Substitutions in an antibody Fv against a Mycoplasma capricolum BspA protein

Target, a BspA family leucine-rich repeat surface protein from Mycoplasma capricolum, possibly a single domain: MSNWNTSKVTNMSSMFYDAKLFNKNISKWDISHVTNISKMFWGASSFDQDLSKWNTTSVINFASFSDNQNKNFN

Starting antibody Fv: VH: EVQLQQSGAELVRAGSSVKMSCKASGYTSTFAFMNWVKQRPGQGLEWIGYIHPGSGRAKYNEKFKGKTTLTVDKSSSTAYMQLRSLTSEDSAVYFCARLDLGRGLDALEYWGQGTTLTVSS VL: DIQMTQTTSSLSASLGDRVTISCRASQDIGRELNWYQQKPDGTVKLLIYYASNLHSGVPSRFSGSGSGTDYSLTISNLEQEDIATYFCQQVDNNVFTFGGGTKLEIK

Structure prediction before any mutation:
């Protein structure tokens, strides 16, 4: 999952919605063409990866992105 | 820790424009949005809009379209807000506040100290 | 647009009291509600995110609750440093809306 080719993905809405056990390192994903990340981590209570390097220049919709504080991000 | 330093107080004449700044320091995140918030004396907080520092894409509260322009300078990690056609209703404290989705929060986690704008006739 | 209402604009309480500040949304906001503290010197800090989660470094005497349209911030064992104005805030479709604020005073 962490090494998936995401470079052509445009919509990641709800991808890990309510994924209570998900905590894979996806920090290297290319999201430069993603426009919708709404609800992506809502209810993903175990998710704790540093996403600070994600290229969010195309993101338009981030509503309800997450309900958890990401502790790996300083 | 992220710190937001805002430019100093401004006293300007009605009808003119003003540009204020908000410089981010600490660590750099590409997953952040700089927000601006207005507070008139003795009143509550009112959201103006945000700007994505990487793309320069901005979204405005409809009430503030036509009044405000948000810009960024990536090389200095500084966001700017310009207010035009100033009236006494623009006299307020203006805050910048940072939303950092990389931390998993849809909340204004870090706030600047505020810039006081006084518009005189 | 969603409207956020804090019907109590100011509130007086004594040190050590338990204080509850209310916030009502004009429609169901799915617990997407944050609380902020503005000290008398003007500084603003995030207290609570997603209705009930305590932000890092916030004392445990603060708590949030609610669902649907009705939300509350509770301060147990009130301290002098808690003199502030408290704002609720929601996000809907990347639009941010604040409540009118509740000023907390020590009597």
């Amino acid at each position: 999952m962490s090494n998936w080719n995401t470079s052509k993905v445009t919509n990641m809405s709800s991808m890990f919605y309510d994924a209570k056990l998900f905590n894979k390192n996806i920090s290297k994903w290319d999201i430069s063409h993603v426009t919708n990340i709404s609800k992506m981590f809502w209810g993903a209570s175990s998710f704790d990866q540093d996403l600070s390097k994600w290229n969010t220049t195309s993101v338009i919709n981030f509503a309800s992105f997450s309900d958890n504080q990401n502790k790996n991000f300083n | 820790e992220v710190q937001l330093q805002q430019s100093g107080a401004e006293l300007v004449r009605a009808g003119s424009s003003v540009k204020m700044s908000c410089k981010a320091s600490g660590y750099t995140s590409t997953f952040a949005f700089m927000n601006w918030v207005k507070q008139r004396p003795g009143q509550g907080l009112e959201w103006i809009g945000y700007i994505h520092p990487g793309s320069g894409r901005a979204k405005y509260n409809e009430k503030f379209k036509g009044k405000t322009t948000l810009t960024v300078d990536k090389s200095s990690s500084t966001a700017y807000m310009q207010l035009r056609s100033l009236t006494s209703e623009d006299s307020a404290v203006y805050f910048c506040a940072r939303l950092d989705l990389g931390r998993g929060l849809d909340a204004l986690e870090y706030w600047g100290q505020g810039t006081t704008l006084t518009v005189s006739s | 647009d969603i409207q956020m209402t804090q019907t109590t604009s100011s509130l007086s309480a004594s040190l050590g009291d338990r204080v509850t500040i209310s916030c009502r949304a004009s429609q169901d906001i799915g617990r997407e509600l944050n609380w902020y503290q503005q000290k008398p010197d003007g500084t603003v800090k995030l207290l609570i995110y997603y209705a009930s989660n305590l932000h890092s470094g916030v004392p445990s005497r603060f708590s949030g609750s609610g669902s649907g349209t009705d939300y509350s911030l509770t301060i147990s064992n009130l301290e002098q440093e808690d003199i502030a104005t408290y704002f609720c805030q929601q996000v809907d479709n990347n639009v941010f809306t604040f409540g009118g604020g509740t000023k907390l005073e020590i009597k």

The site lies in target loops between Ile37 and Asn74, where aromatic and aliphatic side chains mingle with polar ones. Binder residues carry H: (heavy chain) or L: (light chain), and target residues have no prefix. Numbering is sequential along each chain, not by an antibody scheme.

All structures and outcomes here are computed predictions, not measurements. Each design is made from and compared with the parent sequence, meaning the best design so far.

Design 1 changes H:Arg103 to Tyr in CDR-H3 and L:Tyr50 to His in CDR-L2. With these substitutions, the predicted interaction is essentially undisturbed. Where the arginine only grazes the target, H:Tyr103 rests against Ser52 and Phe73 and forms a backbone hydrogen bond with Asn70. L:His50 keeps the contacts with Trp42 and Asp67 and adds a hydrogen bond to the Asp67 backbone. The extra contacts bring no clear gain, and the parent sequence stays.

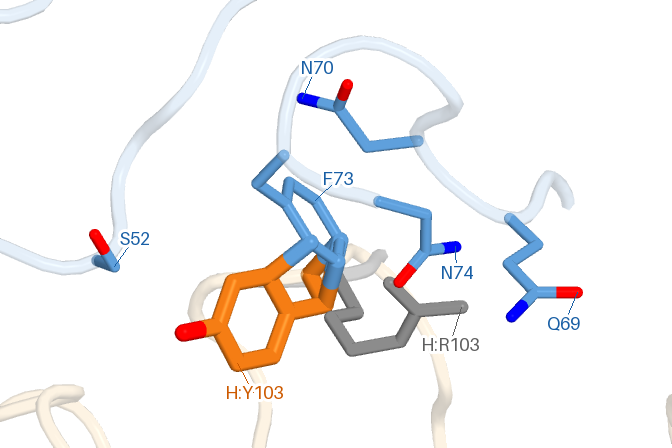
H:Arg103 to Tyr near target Ser52, Asn70 and Phe73, with the old side chain gray, the new one orange and target residues blue. The close-ups each come from a single predicted structure, whose polar contacts are dashed; only those that persist from model to model count as bonds in the text.

Design 2 changes H:His52 to Lys in CDR-H2. Predicted target engagement is reduced relative to the parent sequence. The histidine lies against Thr56 and Thr57 and hydrogen bonds to both the side chain and backbone of Thr56. The lysine variant cannot be placed reliably. A flexible, charged chain probably cannot reproduce the compact ring's bonding geometry, and the histidine stays.

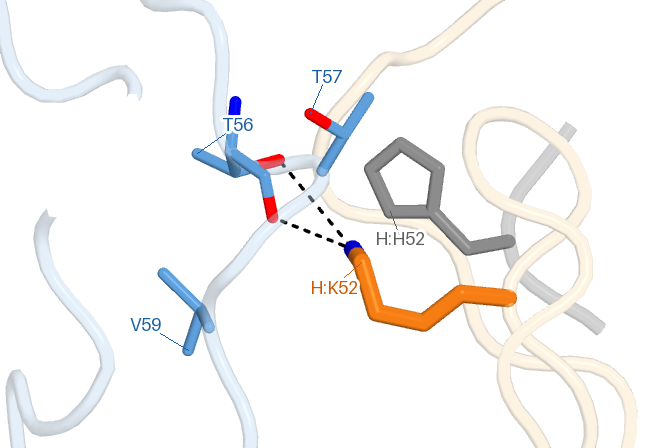
H:His52 to Lys near target Thr56, Thr57 and Val59.

Design 3 changes H:Ser55 to Asn, H:Arg103 to Pro and L:Asp92 to Tyr. In a word, the prediction is worse. In the parent sequence, H:Ser55 in CDR-H2 touches Thr57, H:Arg103 makes glancing contact, and L:Asp92 in CDR-L3 has no consistent partner. Proline may restrict CDR-H3, but the variant has no dependable structure and no single substitution can be blamed. None is kept.

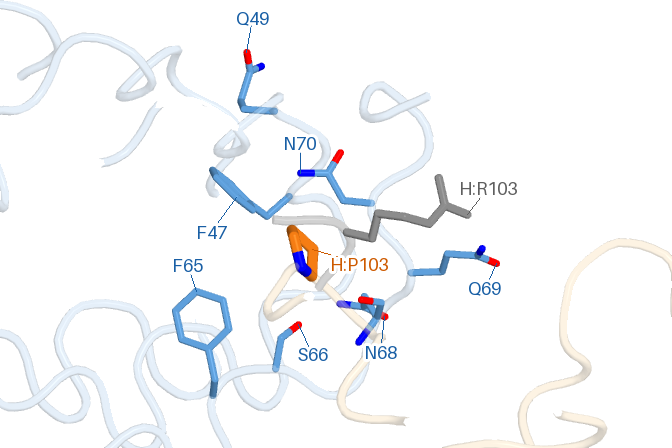
H:Arg103 to Pro, overlaid on the parent's pose, near target Asn68, Gln69 and Asn70.

Design 4 changes H:Gly104 to Glu in CDR-H3. Should this substitution be adopted, the target is expected to be held more weakly. The glycine backbone hydrogen bonds to Ser66, while the variant's placement is uncertain. Phe47 and Leu51 are nearby, so burying a carboxylate among hydrophobic groups is a plausible cost. The parent sequence stays.

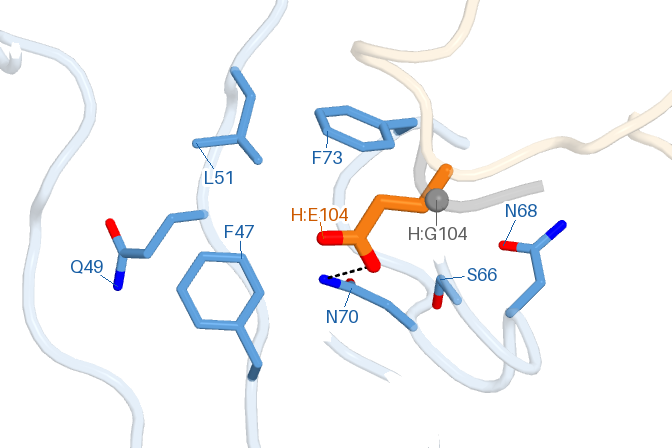
H:Gly104 to Glu near target Phe47, Leu51 and Ser66.

Design 5 changes H:Gly104 to Leu and L:Tyr50 to His. Due to this pair, the predicted interaction is reinforced. The leucine trades the hydrogen bond to Ser66 for packing among Phe41, Phe47, Leu51, Phe65, Ser66 and Asn70, and H:Gly102 gains a backbone hydrogen bond with Leu51. L:His50 touches Asp67 and Asn68, where the tyrosine touches Trp42 and Asp67. The leucine is not tested alone, but a hydrophobic pocket that glycine leaves empty would explain both this result and the glutamate's. Both substitutions enter the parent sequence.

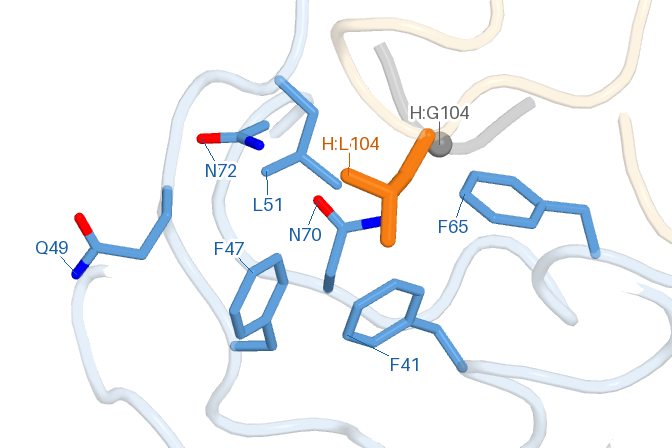
H:Gly104 to Leu near target Phe41, Phe47, Leu51 and Phe65.

Design 6 changes H:Arg103 to Tyr and H:Asp106 to Ile, both in CDR-H3. Modelled engagement is improved relative to the parent sequence. The tyrosine keeps the arginine's contact with Phe73 and extends to Asp50 and Ser52. The isoleucine gives up a backbone hydrogen bond to Asn68 and sits against Ser64 and Phe65. Uncharged side chains may suit the surroundings of the pocket. Both are carried forward, though design 1 cautions against crediting the tyrosine alone.

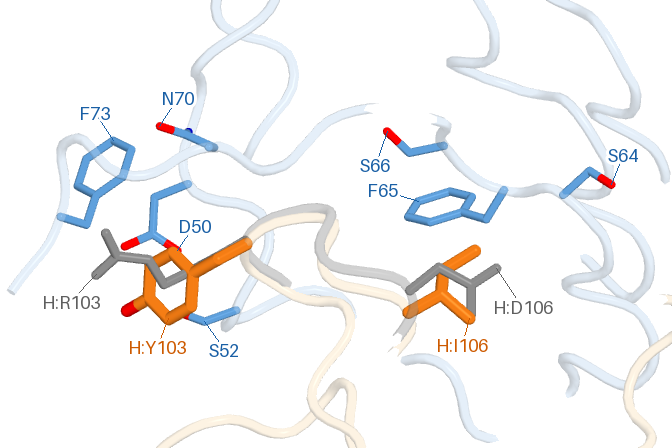
H:Arg103 to Tyr and H:Asp106 to Ile near target Asp50, Ser52, Ser64, Phe65 and Phe73.

Design 7 changes H:Ser55 to Arg and H:Arg57 to Ser in CDR-H2. Summed up briefly, the prediction is far worse. H:Arg57 hydrogen bonds to the Thr57 backbone and lies along Ile60, whereas a serine there only brushes Thr57. H:Arg55 merely retains the existing Thr57 contact. The arginine's reach seems useful specifically from position H:57, and the swap is dropped.

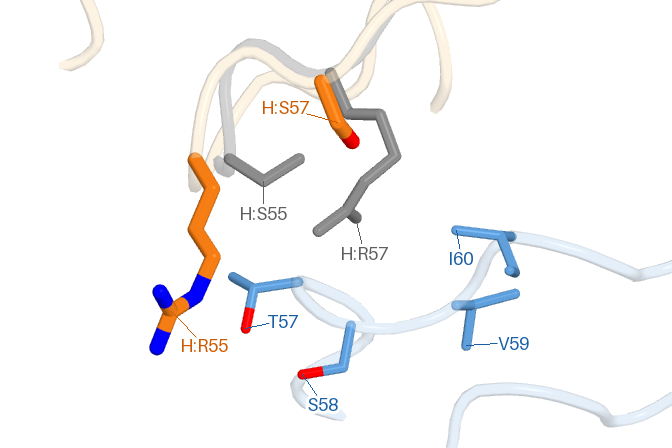
H:Arg57 to Ser and H:Ser55 to Arg near target Thr57 and Ile60.

Design 8 changes H:Tyr50 to Glu in CDR-H2 and L:Gly30 to Phe in CDR-L1. Should both be adopted, a weaker hold on the target is predicted. The glutamate still meets Phe62, but presumably makes a poorer neighbour for it than an aromatic ring does. L:Phe30 leans on Trp42, which the glycine hardly reaches, while L:Asn94 loses its contacts with Ala63. Neither substitution is kept.

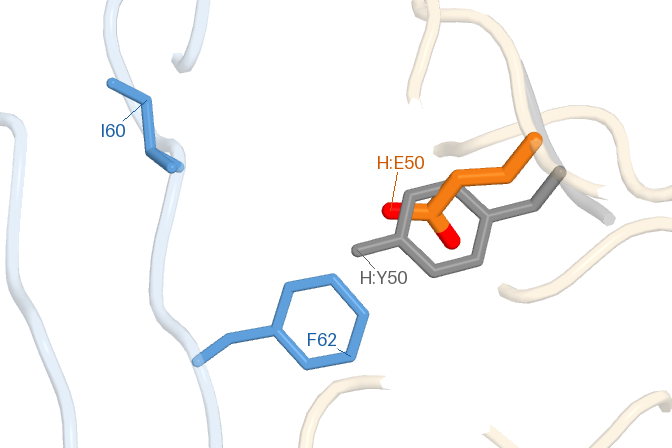
H:Tyr50 to Glu near target Ile60 and Phe62.

Design 9 changes H:Ser55 to Tyr and H:Ile106 to Leu. The computed interaction is about the same with this pair. The tyrosine keeps Thr57 and adds a hydrogen bond to target Asn55, while the leucine keeps Ser64 and exchanges Phe65 for Phe62. H:Thr30 and H:His52 lose hydrogen bonds to the target backbone, so gains and losses may cancel. The parent sequence stays.

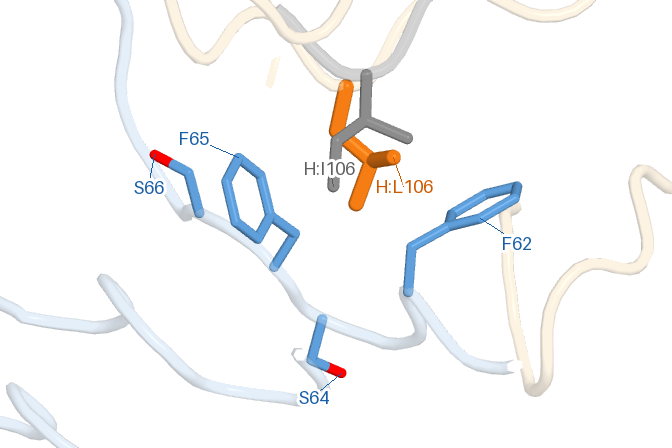
H:Ile106 to Leu near target Phe62, Ser64 and Phe65.

Design 10 changes H:Ala107 to Tyr in CDR-H3. Predicted engagement is greatly reduced relative to the parent sequence. The alanine has no lasting target contact, and the tyrosine only skims Gln69. Elsewhere H:Leu104 gains packing, H:His52 loses Thr57 and L:Asn94 changes partners. These shifts do not explain so large a drop. The substitution is set aside.

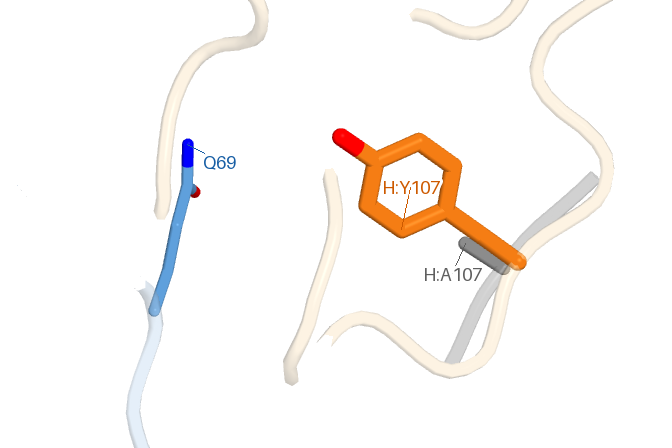
H:Ala107 to Tyr near target Gln69.

Design 11 changes H:Leu101 to Ile and H:Tyr103 to Pro in CDR-H3. In short, predicted binding is far worse. The isoleucine still touches Phe62 and Phe65. The proline keeps Phe73 and makes a backbone hydrogen bond with Asn70, but abandons Asp50 and Ser52. H:Gly102 also loses its bond with Leu51, and H:Leu104 loses Phe41. Proline and beta-branched isoleucine both constrain the backbone, so either could distort the loop. Neither is kept.

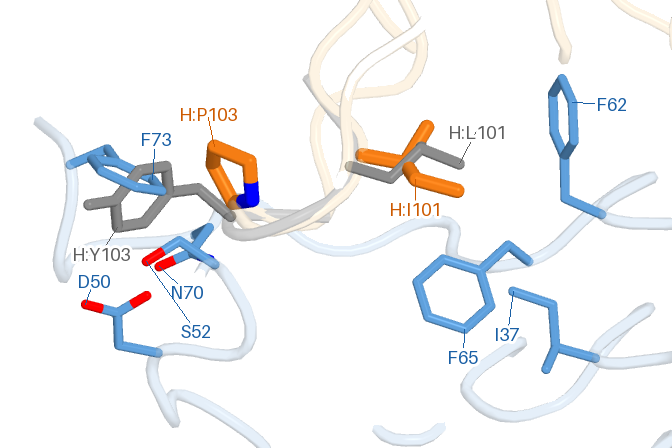
H:Tyr103 to Pro and H:Leu101 to Ile near target Asp50, Ser52, Phe62, Phe65 and Phe73.

Design 12 changes H:Phe31 to Gly and H:Phe33 to Asn in CDR-H1, and L:Asn94 to Met in CDR-L3. Should these be adopted, the target is expected to be held far more weakly. In the parent sequence, H:Phe31 nestles among Ile37, Leu51, Trp54, Thr56 and Phe65, H:Phe33 meets Phe62, and L:Asn94 hydrogen bonds to Asn61 and the backbone of Phe62 and Ala63. No trustworthy arrangement emerges for the variant. Lost aromatic packing and lost hydrogen bonds may both contribute, and the parent sequence stays.

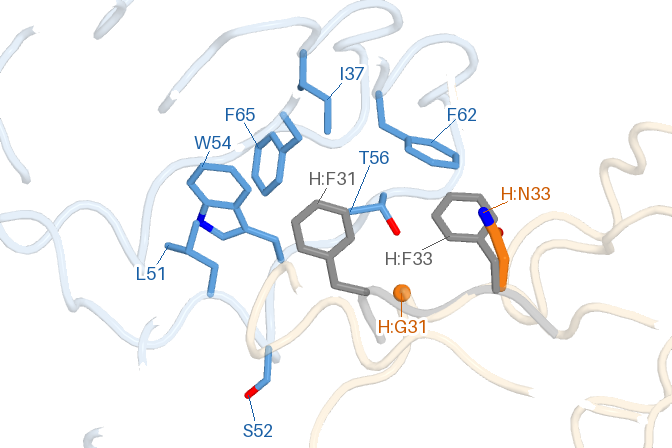
H:Phe31 to Gly and H:Phe33 to Asn, overlaid on the parent's pose, near target Ile37, Leu51, Trp54, Phe62 and Phe65.

Design 13 changes H:Tyr103 to Phe. The substitution leaves the predicted interaction largely undisturbed. The ring keeps Asp50 and Phe73 and exchanges Ser52 for Asn72, and the backbone hydrogen bonds with Asn70. The hydroxyl therefore appears dispensable, although the parent sequence retains tyrosine.

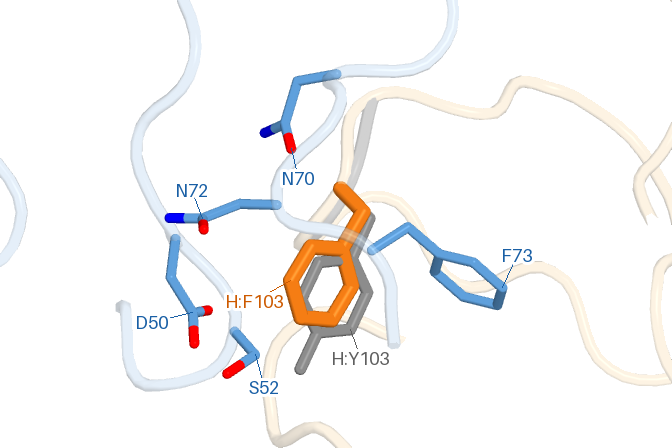
H:Tyr103 to Phe near target Asp50, Asn72 and Phe73.

Design 14 changes L:Gly30 to Asn. Computed engagement is improved relative to the parent sequence. The asparagine settles against Trp42, which glycine scarcely touches, while L:Asn94 loses its hydrogen bond to Asn61. The added packing may help, but phenylalanine also reaches Trp42 in design 8, where the accompanying substitution obscures its effect. L:Asn30 is carried forward.

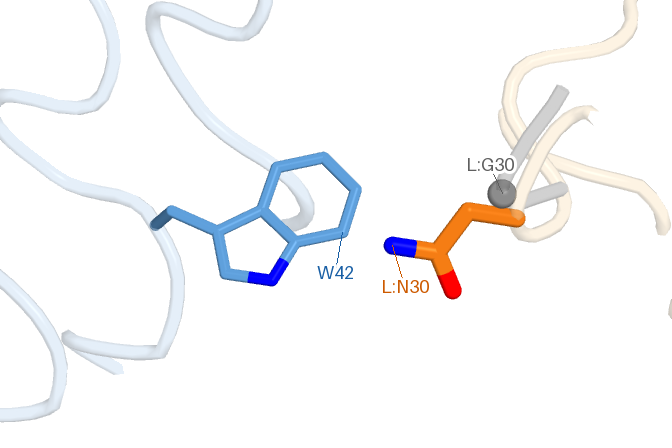
L:Gly30 to Asn near target Trp42.

Design 15 changes H:Ala107 to Tyr and H:Leu108 to Phe in CDR-H3, and L:Asn53 to Lys in CDR-L2. In a word, the prediction is better. L:Lys53 replaces a faint contact with Gln69 by hydrogen bonds to Asn68 and the Asp67 backbone. H:Tyr107, unlike the alanine, lies against Gln69 and hydrogen bonds to it. Neither residue at H:108 consistently touches the target. H:Glu109 gains Phe73, while H:Ile106 loses Phe65 and L:Asn30 loses Trp42. Since the tyrosine alone fares far worse in design 10, one or both companions probably help accommodate it or outweigh its cost. All three are kept.

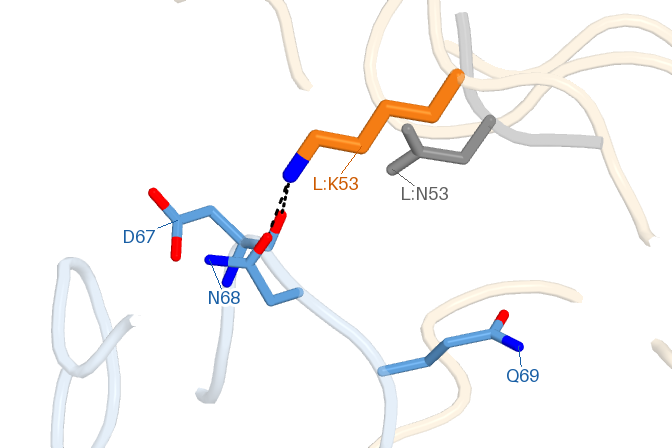
L:Asn53 to Lys near target Asp67, Asn68 and Gln69.

Design 15 is the best overall and is predicted to bind far better than the starting Fv. It carries H:Tyr103, H:Leu104, H:Ile106, H:Tyr107, H:Phe108, L:Asn30, L:His50 and L:Lys53.

Final sequence: VH: EVQLQQSGAELVRAGSSVKMSCKASGYTSTFAFMNWVKQRPGQGLEWIGYIHPGSGRAKYNEKFKGKTTLTVDKSSSTAYMQLRSLTSEDSAVYFCARLDLGYLLIYFEYWGQGTTLTVSS VL: DIQMTQTTSSLSASLGDRVTISCRASQDINRELNWYQQKPDGTVKLLIYHASKLHSGVPSRFSGSGSGTDYSLTISNLEQEDIATYFCQQVDNNVFTFGGGTKLEIK

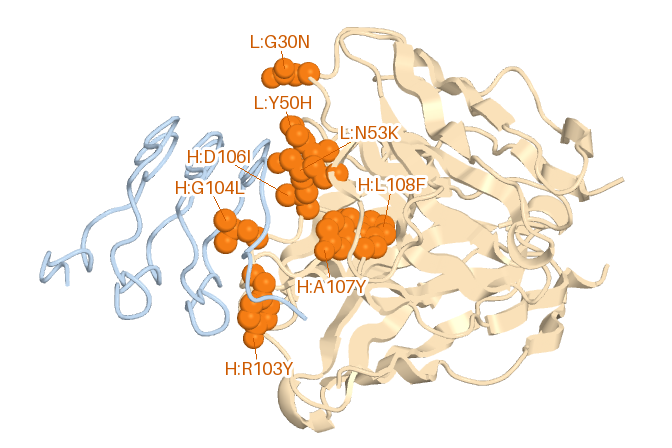
The final complex, with the target pale blue, the binder pale orange and side chains that differ from the start as orange spheres.

The predictions favor a binder that covers this target's hydrophobic loop residues. That means leucine at H:104 among Phe41, Phe47, Leu51 and Phe65, an aromatic ring at H:31 beside Ile37 and Trp54, and H:Phe33, H:Tyr50, H:Leu99 and H:Leu101 around Phe62. Tyrosine and phenylalanine serve comparably at H:103, and an aliphatic side chain appears to suit H:106. Around this core, the predictions favor polar side chains that reach the target's backbone or neighbouring surface, namely H:His52, H:Arg57, L:Asn94 and L:Asn30, with L:Lys53, H:Tyr107 and H:Phe108 taken as a set.

They disfavor glutamate at H:104, lysine at H:52 and tyrosine at H:107 on its own. On the less direct evidence of combined substitutions, they also disfavor proline at H:103, glutamate at H:50, moving the arginine away from H:57 and stripping the aromatic rings from H:31 and H:33.